Fitting a nanobody to a Chloroflexus ATPase domain

How does a protein grip a surface that is already comfortable in water? Our target, a histidine kinase/HSP90-like ATPase domain-containing protein from Chloroflexus, offers a site of strands and loops rich in charged and polar side chains. A binder must fit its shape and compensate each polar group for the water it displaces.

The target sequence is: MKHIQTQKITVSNDADLILLRQILRQSTRTMGFSPAKQARITAAISEVLRACIAHFCTNDVSIHCEDNNHTHALVIECDTDGETYHRVANQPSVQTAYQLIDDVKVKSSPFGYHIEFRIGVA

The starting binder, a 115-residue nanobody, is: QLQLVESGGGLVQAGGSMRLSCAASRNVDNDYTGWHRQAPGKQRELVAKIQREVTEYADSVKGRFTISRDNTKNTVYLQMNSLKVEDTAVYYCAAQKFLSTLDYWGQGTQVTVSS

Modelled complex:
């Protein structure tokens, strides 16, 4: 099976982070990512969210796939507040995590920042 | 799509109170909703936001303003107490669709606080 159902999770503590890792591993495996990419995606997204939790923030996260034309990608979206984004984004481990992802888009919103991670299966 | 209509603004004396309403065209319980304001010659600033049961406020209004929601009416309220002249601004209702880049703004309502 190459598609996943959209999953939404709130990540505010270590237990939520464990669940997030499980969802990411299951989603990347179901979509057919290589084992190396499965590990890379899980580690990268997990580190970003771990850093946010260390600053006592709650993060709303969506995990879904997009399959249009010849594109097959995992899409992870996060809503975070503005202060937490700036503090987290400057950490070396978070910078490294962003570099492991194909496409990271950050957009300001009325209430903080929306972050989109997009990773193609191929 | 989502339409937001503010009401309740007007003239009020310093120390007074006023309640703003923001009627949404659909349920916004899961969305981020709230209020910004813009005083003449200044940048728009966040005043208060609410998503489900979580609220946040700008430091300048903490203890004086309260954001709340009535999900049966799809309406978000801003109760403003102990108003100061510096609270004079156009107040905008805003929403961001949950986990999305889609955002929406009302047209604004004027609040004028006279000394």
């Amino acid at each position: 099976m190459k598609h996943i159902q959209t999953q939404k999770i709130t990540v505010s503590n270590d237990a939520d982070l464990i669940l997030l890792r499980q969802i990411l591993r299951q989603s990347t495996r179901t979509m057919g990512f290589s084992p190396a990419k499965q590990a890379r995606i899980t580690a990268a997204i997990s580190e970003v969210l771990r850093a946010c939790i260390a600053h006592f923030c709650t993060n709303d996260v969506s995990i879904h796939c997009e399959d249009n034309n010849h594109t097959h990608a995992l899409v992870i979206e996060c809503d975070t507040d503005g202060e937490t984004y700036h503090r987290v984004a400057n950490q070396p481990s978070v910078q490294t995590a962003y570099q492991l992802i194909d496409d990271v888009k950050v957009k300001s919103s009325p209430f903080g920042y929306h972050i989109e991670f997009r990773i193609g299966v191929a | 799509q989502l339409q937001l209509v503010e009401s309740g603004g007007g003239l009020v004396q310093a120390g007074g109170s006023m309640r703003l309403s923001c009627a949404a065209s659909r349920n916004v319980d899961n969305d981020y909703t709230g209020w910004h304001r813009q005083a003449p010659g200044k940048q728009r600033e966040l005043v208060a936001k609410i998503q489900r049961e979580v609220t946040e406020y700008a430091d300048s209004v903490k203890g004086r303003f309260t954001i709340s929601r009535d999900n049966t009416k799809n309406t978000v309220y801003l109760q403003m107490n102990s108003l100061k002249v510096e609270d004079t601004a156009v107040y905008y209702c805003a929403a961001q669709k949950f986990l999305s880049t889609l955002d929406y703004w009302g047209q604004g309502t004027q609040v004028t606080v006279s000394s």

Numbering runs sequentially along each chain, following no antibody scheme, and CDR1 to CDR3 are the binder's variable loops. All structures and outcomes here are computed predictions, untested by experiment. Each candidate makes one or two swaps in the working design, the best binder so far.

The starting design has no reliable placement on the target, so its contacts are unknown. D103K reverses a charge in CDR3. Is this candidate predicted to bind less well than the working design?

Result: Yes, less well. It also lacks a reliable placement, so we cannot trace the loss to a contact.

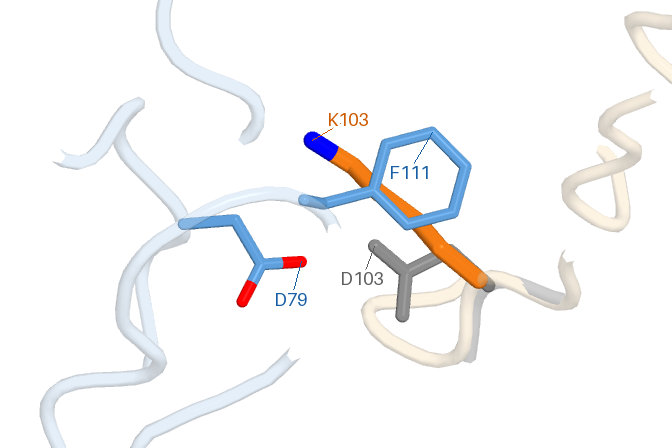
D103K near target Asp79 and Phe111, with the old binder laid onto the new pose, the old side chain gray, the new orange and target residues blue. In every panel, a dashed line is a polar contact in that particular model; the text follows the consensus of the predictions, so the two can differ.

L99I moves the branch in a CDR3 side chain closer to the backbone. If built, would this candidate be expected to outbind the working design?

Result: Probably not; it falls short. Its position remains uncertain, and so does the reason.

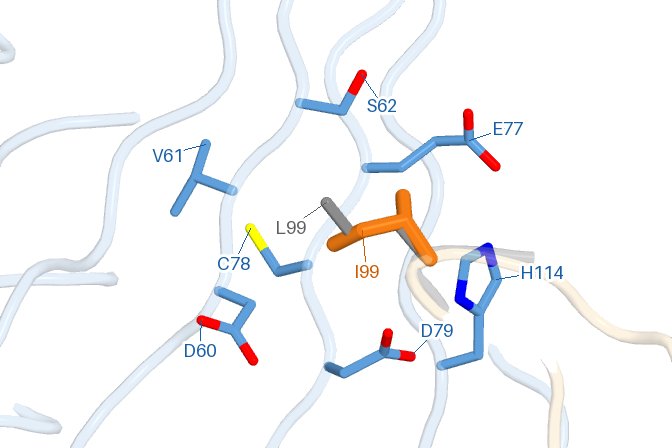
L99I among target Asp60, Val61, Ser62 and Glu77.

L99K gives that same greasy position a positive charge. Should we expect the target to be bound less tightly?

Result: Yes, less tightly. No dependable contacts emerge to explain it, and Leu99 stays.

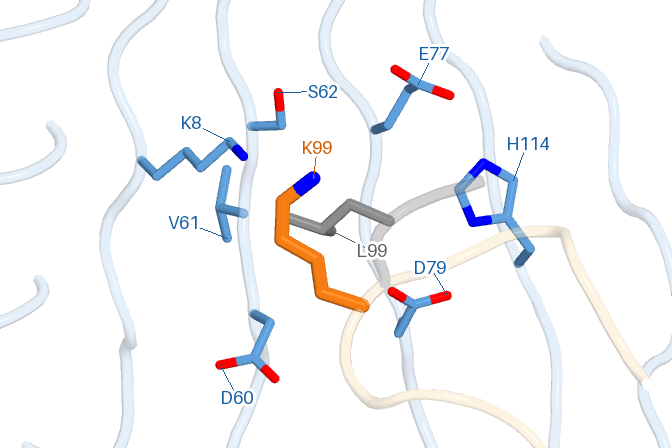
L99K near target Lys8, Asp60, Glu77 and Asp79.

A94S and S100E add a hydroxyl and an acid to CDR3. How would they change predicted engagement with the target?

Result: They weaken it. With two changes and no settled complex, we cannot blame either alone.

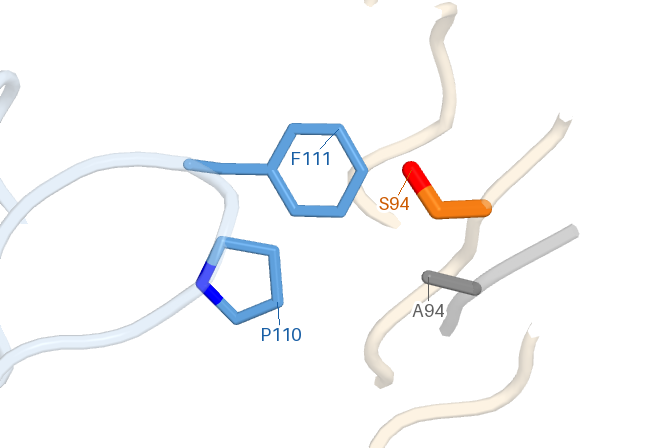
A94S beside target Pro110 and Phe111.

Suppose we introduce K49W in CDR2 and T101L in CDR3, making both positions more hydrophobic. What happens to modelled binding?

Result: It probably weakens. The extra nonpolar surface brings no convincing placement.

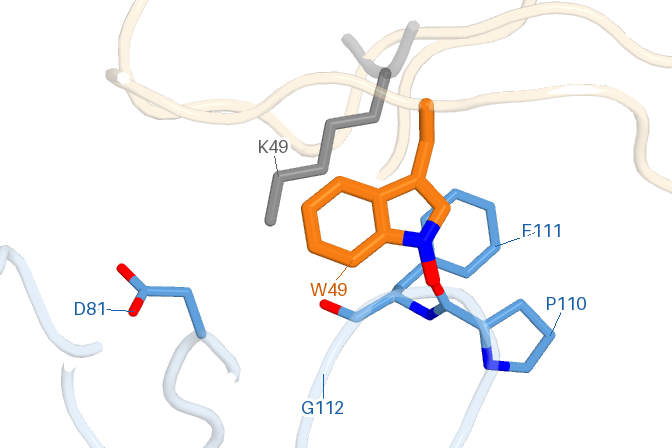
K49W near target Asp81, Pro110 and Phe111.

G34R puts a long, positive side chain where CDR1 has none. How does that look for binding?

Result: Poor; predicted binding deteriorates. Crowding is possible, though there is no trustworthy structure to show it.

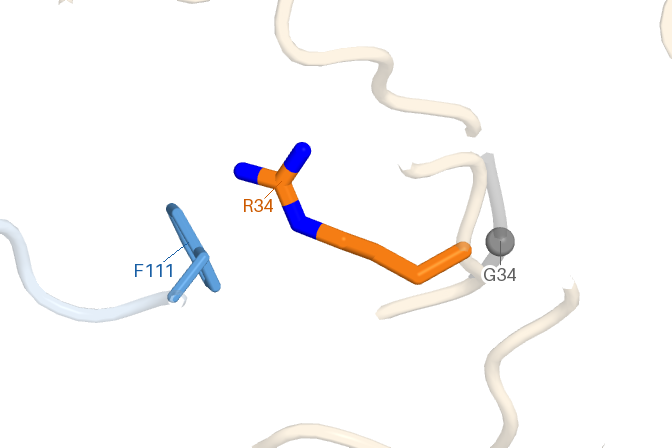
G34R near target Phe111, with the old binder laid onto the new pose.

Y32F removes a hydroxyl in CDR1, and Q96L an amide in CDR3. Is this candidate computed to bind less well than the working design?

Result: Yes, less well. Its contacts are too uncertain to say why, and we keep the starting sequence.

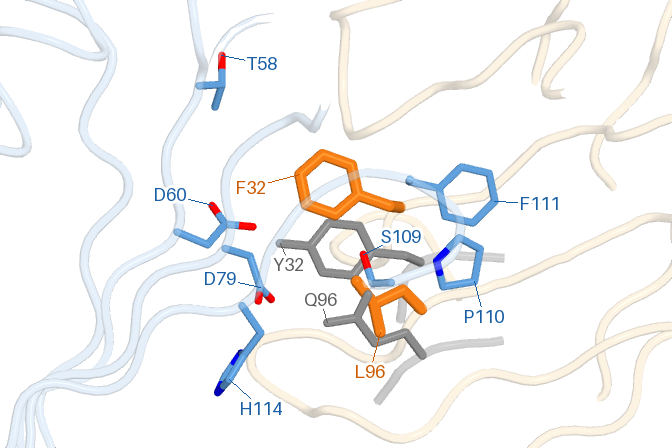
Y32F and Q96L near target Asp60, Asp79, Ser109 and Phe111.

F98P trades an aromatic side chain in CDR3 for proline. If built, would it beat the working design?

Result: Most likely yes, by a large predicted margin. The binder now takes a definite position, with Pro98 resting against target Asp60. Proline restricts the backbone, so it may hold the loop in a shape that fits the strands, although shedding the bulky phenylalanine could also matter. This becomes the working design.

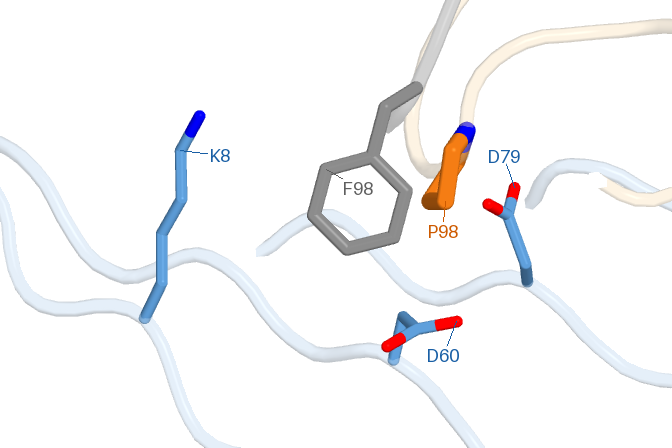
F98P near target Lys8, Asp60 and Asp79.

Binder Glu56, in CDR2, lies near target Asp81 and Glu83. Will the target be bound less tightly after E56S?

Result: No, the prediction is tighter binding. Ser56 makes no lasting target contact, so the gain probably comes from relieving repulsion between negative charges. A swap can help simply by removing a penalty. We carry E56S forward with F98P.

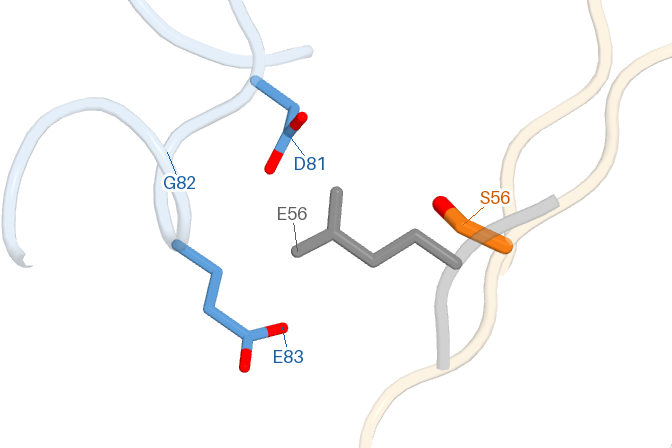
E56S beside target Asp81, Gly82 and Glu83.

Binder Gly34 in CDR1 just grazes target Phe111, while Ala94 in CDR3 sits against it. How would G34M with A94I change engagement?

Result: Predicted engagement weakens greatly, and the binder loses its reliable placement. Both new side chains are hydrophobic, which usually suits an aromatic ring, but they may fill the space that ring needs. We cannot separate their effects.

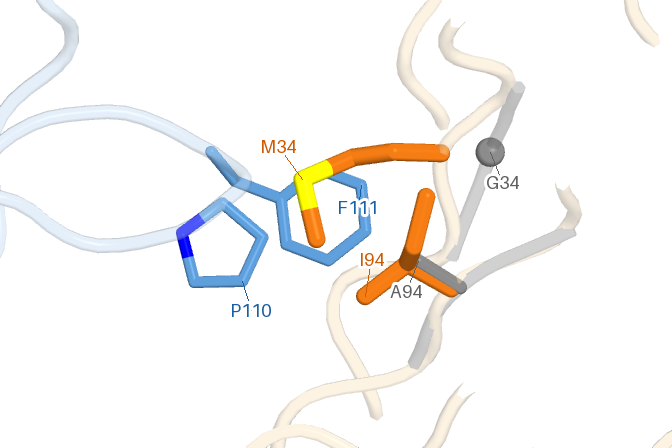
G34M and A94I near target Pro110 and Phe111, laid onto the earlier design's pose.

Binder Val54, in CDR2, has no persistent contact with the target. Suppose V54T is introduced. What happens to binding?

Result: Little change is predicted. Threonine is similar in size and likewise finds no steady partner, which probably explains the tie. Val54 stays.

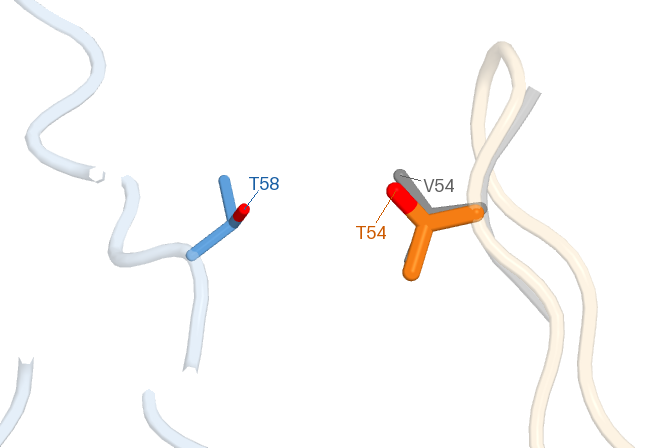
V54T near target Thr58.

Binder Asp29, in CDR1, also lacks a regular partner on the target. How does D29G look for binding?

Result: Unremarkable, with predicted binding about the same. Gly29 gains no lasting contact, suggesting that this side chain matters little to the interface. We keep Asp29.

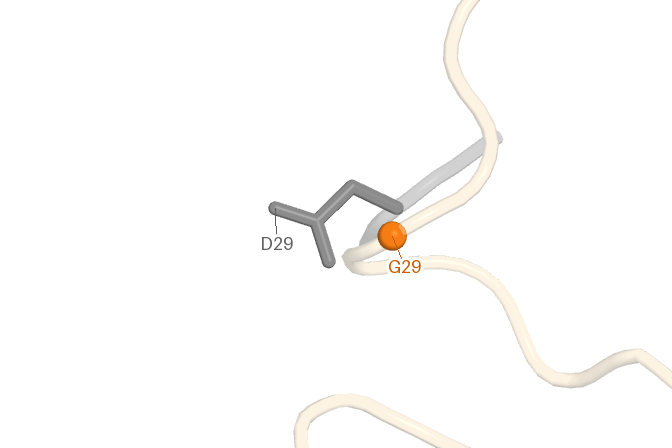
D29G, with no target residue close enough to draw.

Binder Arg52 in CDR2 forms a salt bridge with target Asp60, and Ala94 touches target Phe111. Does a candidate with R52K and A94W bind less well than the working design?

Result: Yes, far less well in the prediction, with no dependable placement. Lysine keeps the charge but lacks arginine's forked hydrogen-bonding group, while tryptophan may crowd the target's ring. Either or both could be responsible.

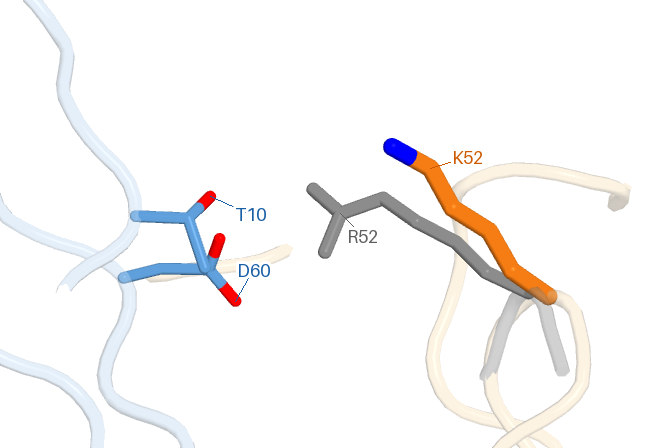
R52K near target Thr10 and Asp60, laid onto the earlier design's pose.

Binder Leu99 now lies against target Lys8, Asp60, Val61, Ser62, Glu77, Cys78 and Asp79, with a backbone hydrogen bond to Asp79. If built on this background, would L99I beat the working design?

Result: Probably not; they are predicted to be about even. Ile99 keeps the hydrogen bond and most of the packing, losing that against target Lys8 and Asp79. What remains apparently suffices, but Leu99 stays. Recall that this swap hurts the starting design: its effect depends on the surrounding sequence.

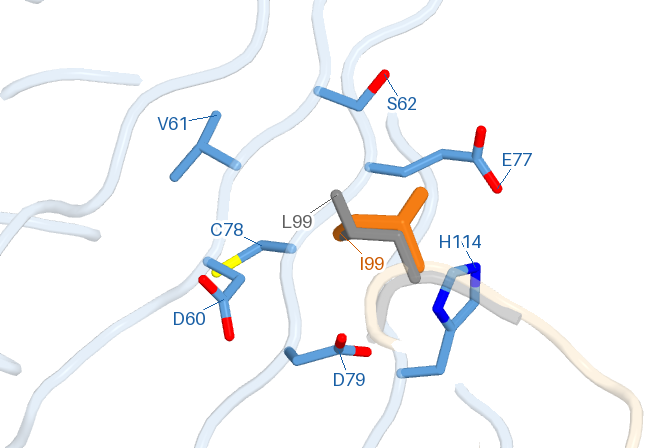
L99I among target Asp60, Val61, Ser62, Glu77, Cys78 and Asp79.

Binder Lys49, in CDR2, lies against target Phe111 and hydrogen bonds to its backbone. Will the target be bound less tightly after K49Y?

Result: Yes, predicted binding is far weaker, and the placement becomes uncertain. Lysine's slender chain and terminal amine plausibly provide a fit that a rigid ring cannot copy. The earlier loss with K49W agrees, although that candidate also carries T101L.

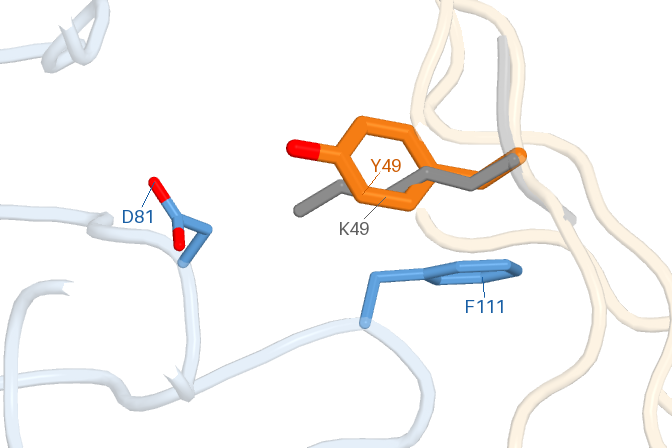
K49Y near target Asp81 and Phe111, laid onto the earlier design's pose.

Binder Gln51 in CDR2 hydrogen bonds to target Asp60, while Gln96 in CDR3 hydrogen bonds to target Ser109 and leans on target Phe111. How would Q51L with Q96L change engagement?

Result: Modelled engagement is essentially unchanged. Both hydrogen bonds go. Leu51 only brushes target Asp60, Leu96 stays against target Phe111, and binder Thr101 newly meets target His114. Better packing may offset the lost polar contacts. The working design stays as it is.

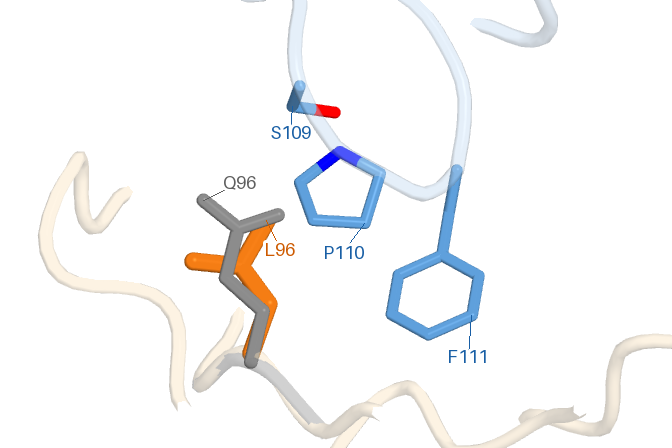
Q96L beside target Ser109, Pro110 and Phe111.

Binder Asn30, in CDR1, has no steady target partner, and Gln96 still meets target Ser109 and Phe111. Suppose we introduce N30D with Q96L. What happens to binding?

Result: It is predicted to improve, and we keep both swaps. Asp30 makes no lasting contact, while Leu96 gives up the hydrogen bond and remains against target Phe111. Leucine may suit that ring, especially with Gln51 retained. But Q96L is never tried alone, and with different companions it loses, ties and wins, so the credit belongs to the pair.

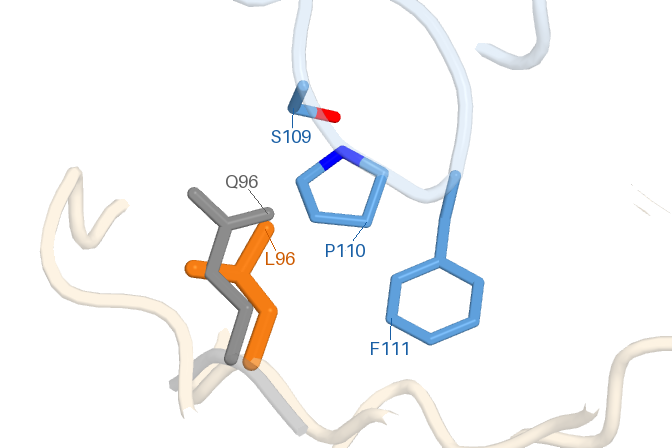
Q96L near target Ser109, Pro110 and Phe111.

The best design overall carries N30D, E56S, Q96L and F98P. It is predicted to bind far better than the start, with moderate confidence in its interface.

Its sequence is: QLQLVESGGGLVQAGGSMRLSCAASRNVDDDYTGWHRQAPGKQRELVAKIQREVTSYADSVKGRFTISRDNTKNTVYLQMNSLKVEDTAVYYCAALKPLSTLDYWGQGTQVTVSS

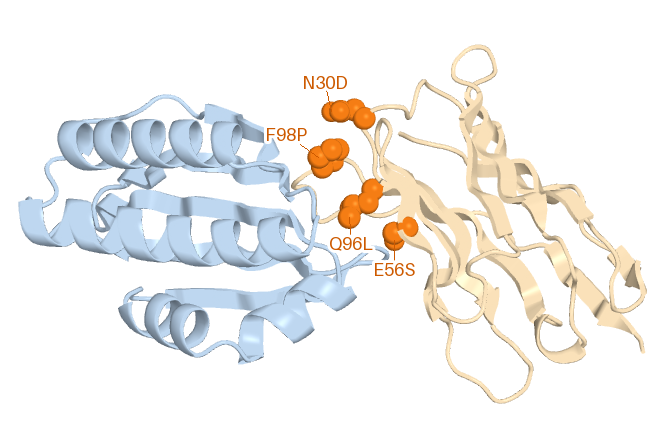
The whole final complex, with the target pale blue, the binder pale orange and side chains that differ from the start as orange spheres.

So what does this target want? Along its strands, the predictions favor a CDR3 with proline at binder position 98, the swap behind the largest gain, and a branched hydrophobic residue at 99, whose backbone bonds to target Asp79. Target Asp60 takes polar partners: hydrogen bonds from binder Tyr32 and Gln51, and a salt bridge from Arg52.

Around target Phe111, the favored design keeps binder Gly34 and Ala94 small, supplies packing from Tyr32, Leu46 and Leu96, and reaches the target backbone with Lys49. Binder His36, Asp103 and Trp105 rest against target Pro110, with His36 also bonding to its backbone. Several of these roles rest on the modelled structure alone.

The predictions argue against enlarging binder positions 34 and 94, placing an aromatic ring at 49, or leaving an acid at 56 beside target Asp81 and Glu83. They favor a binder that leaves room for the target's phenylalanine, pairs its Asp60, and keeps like charges apart.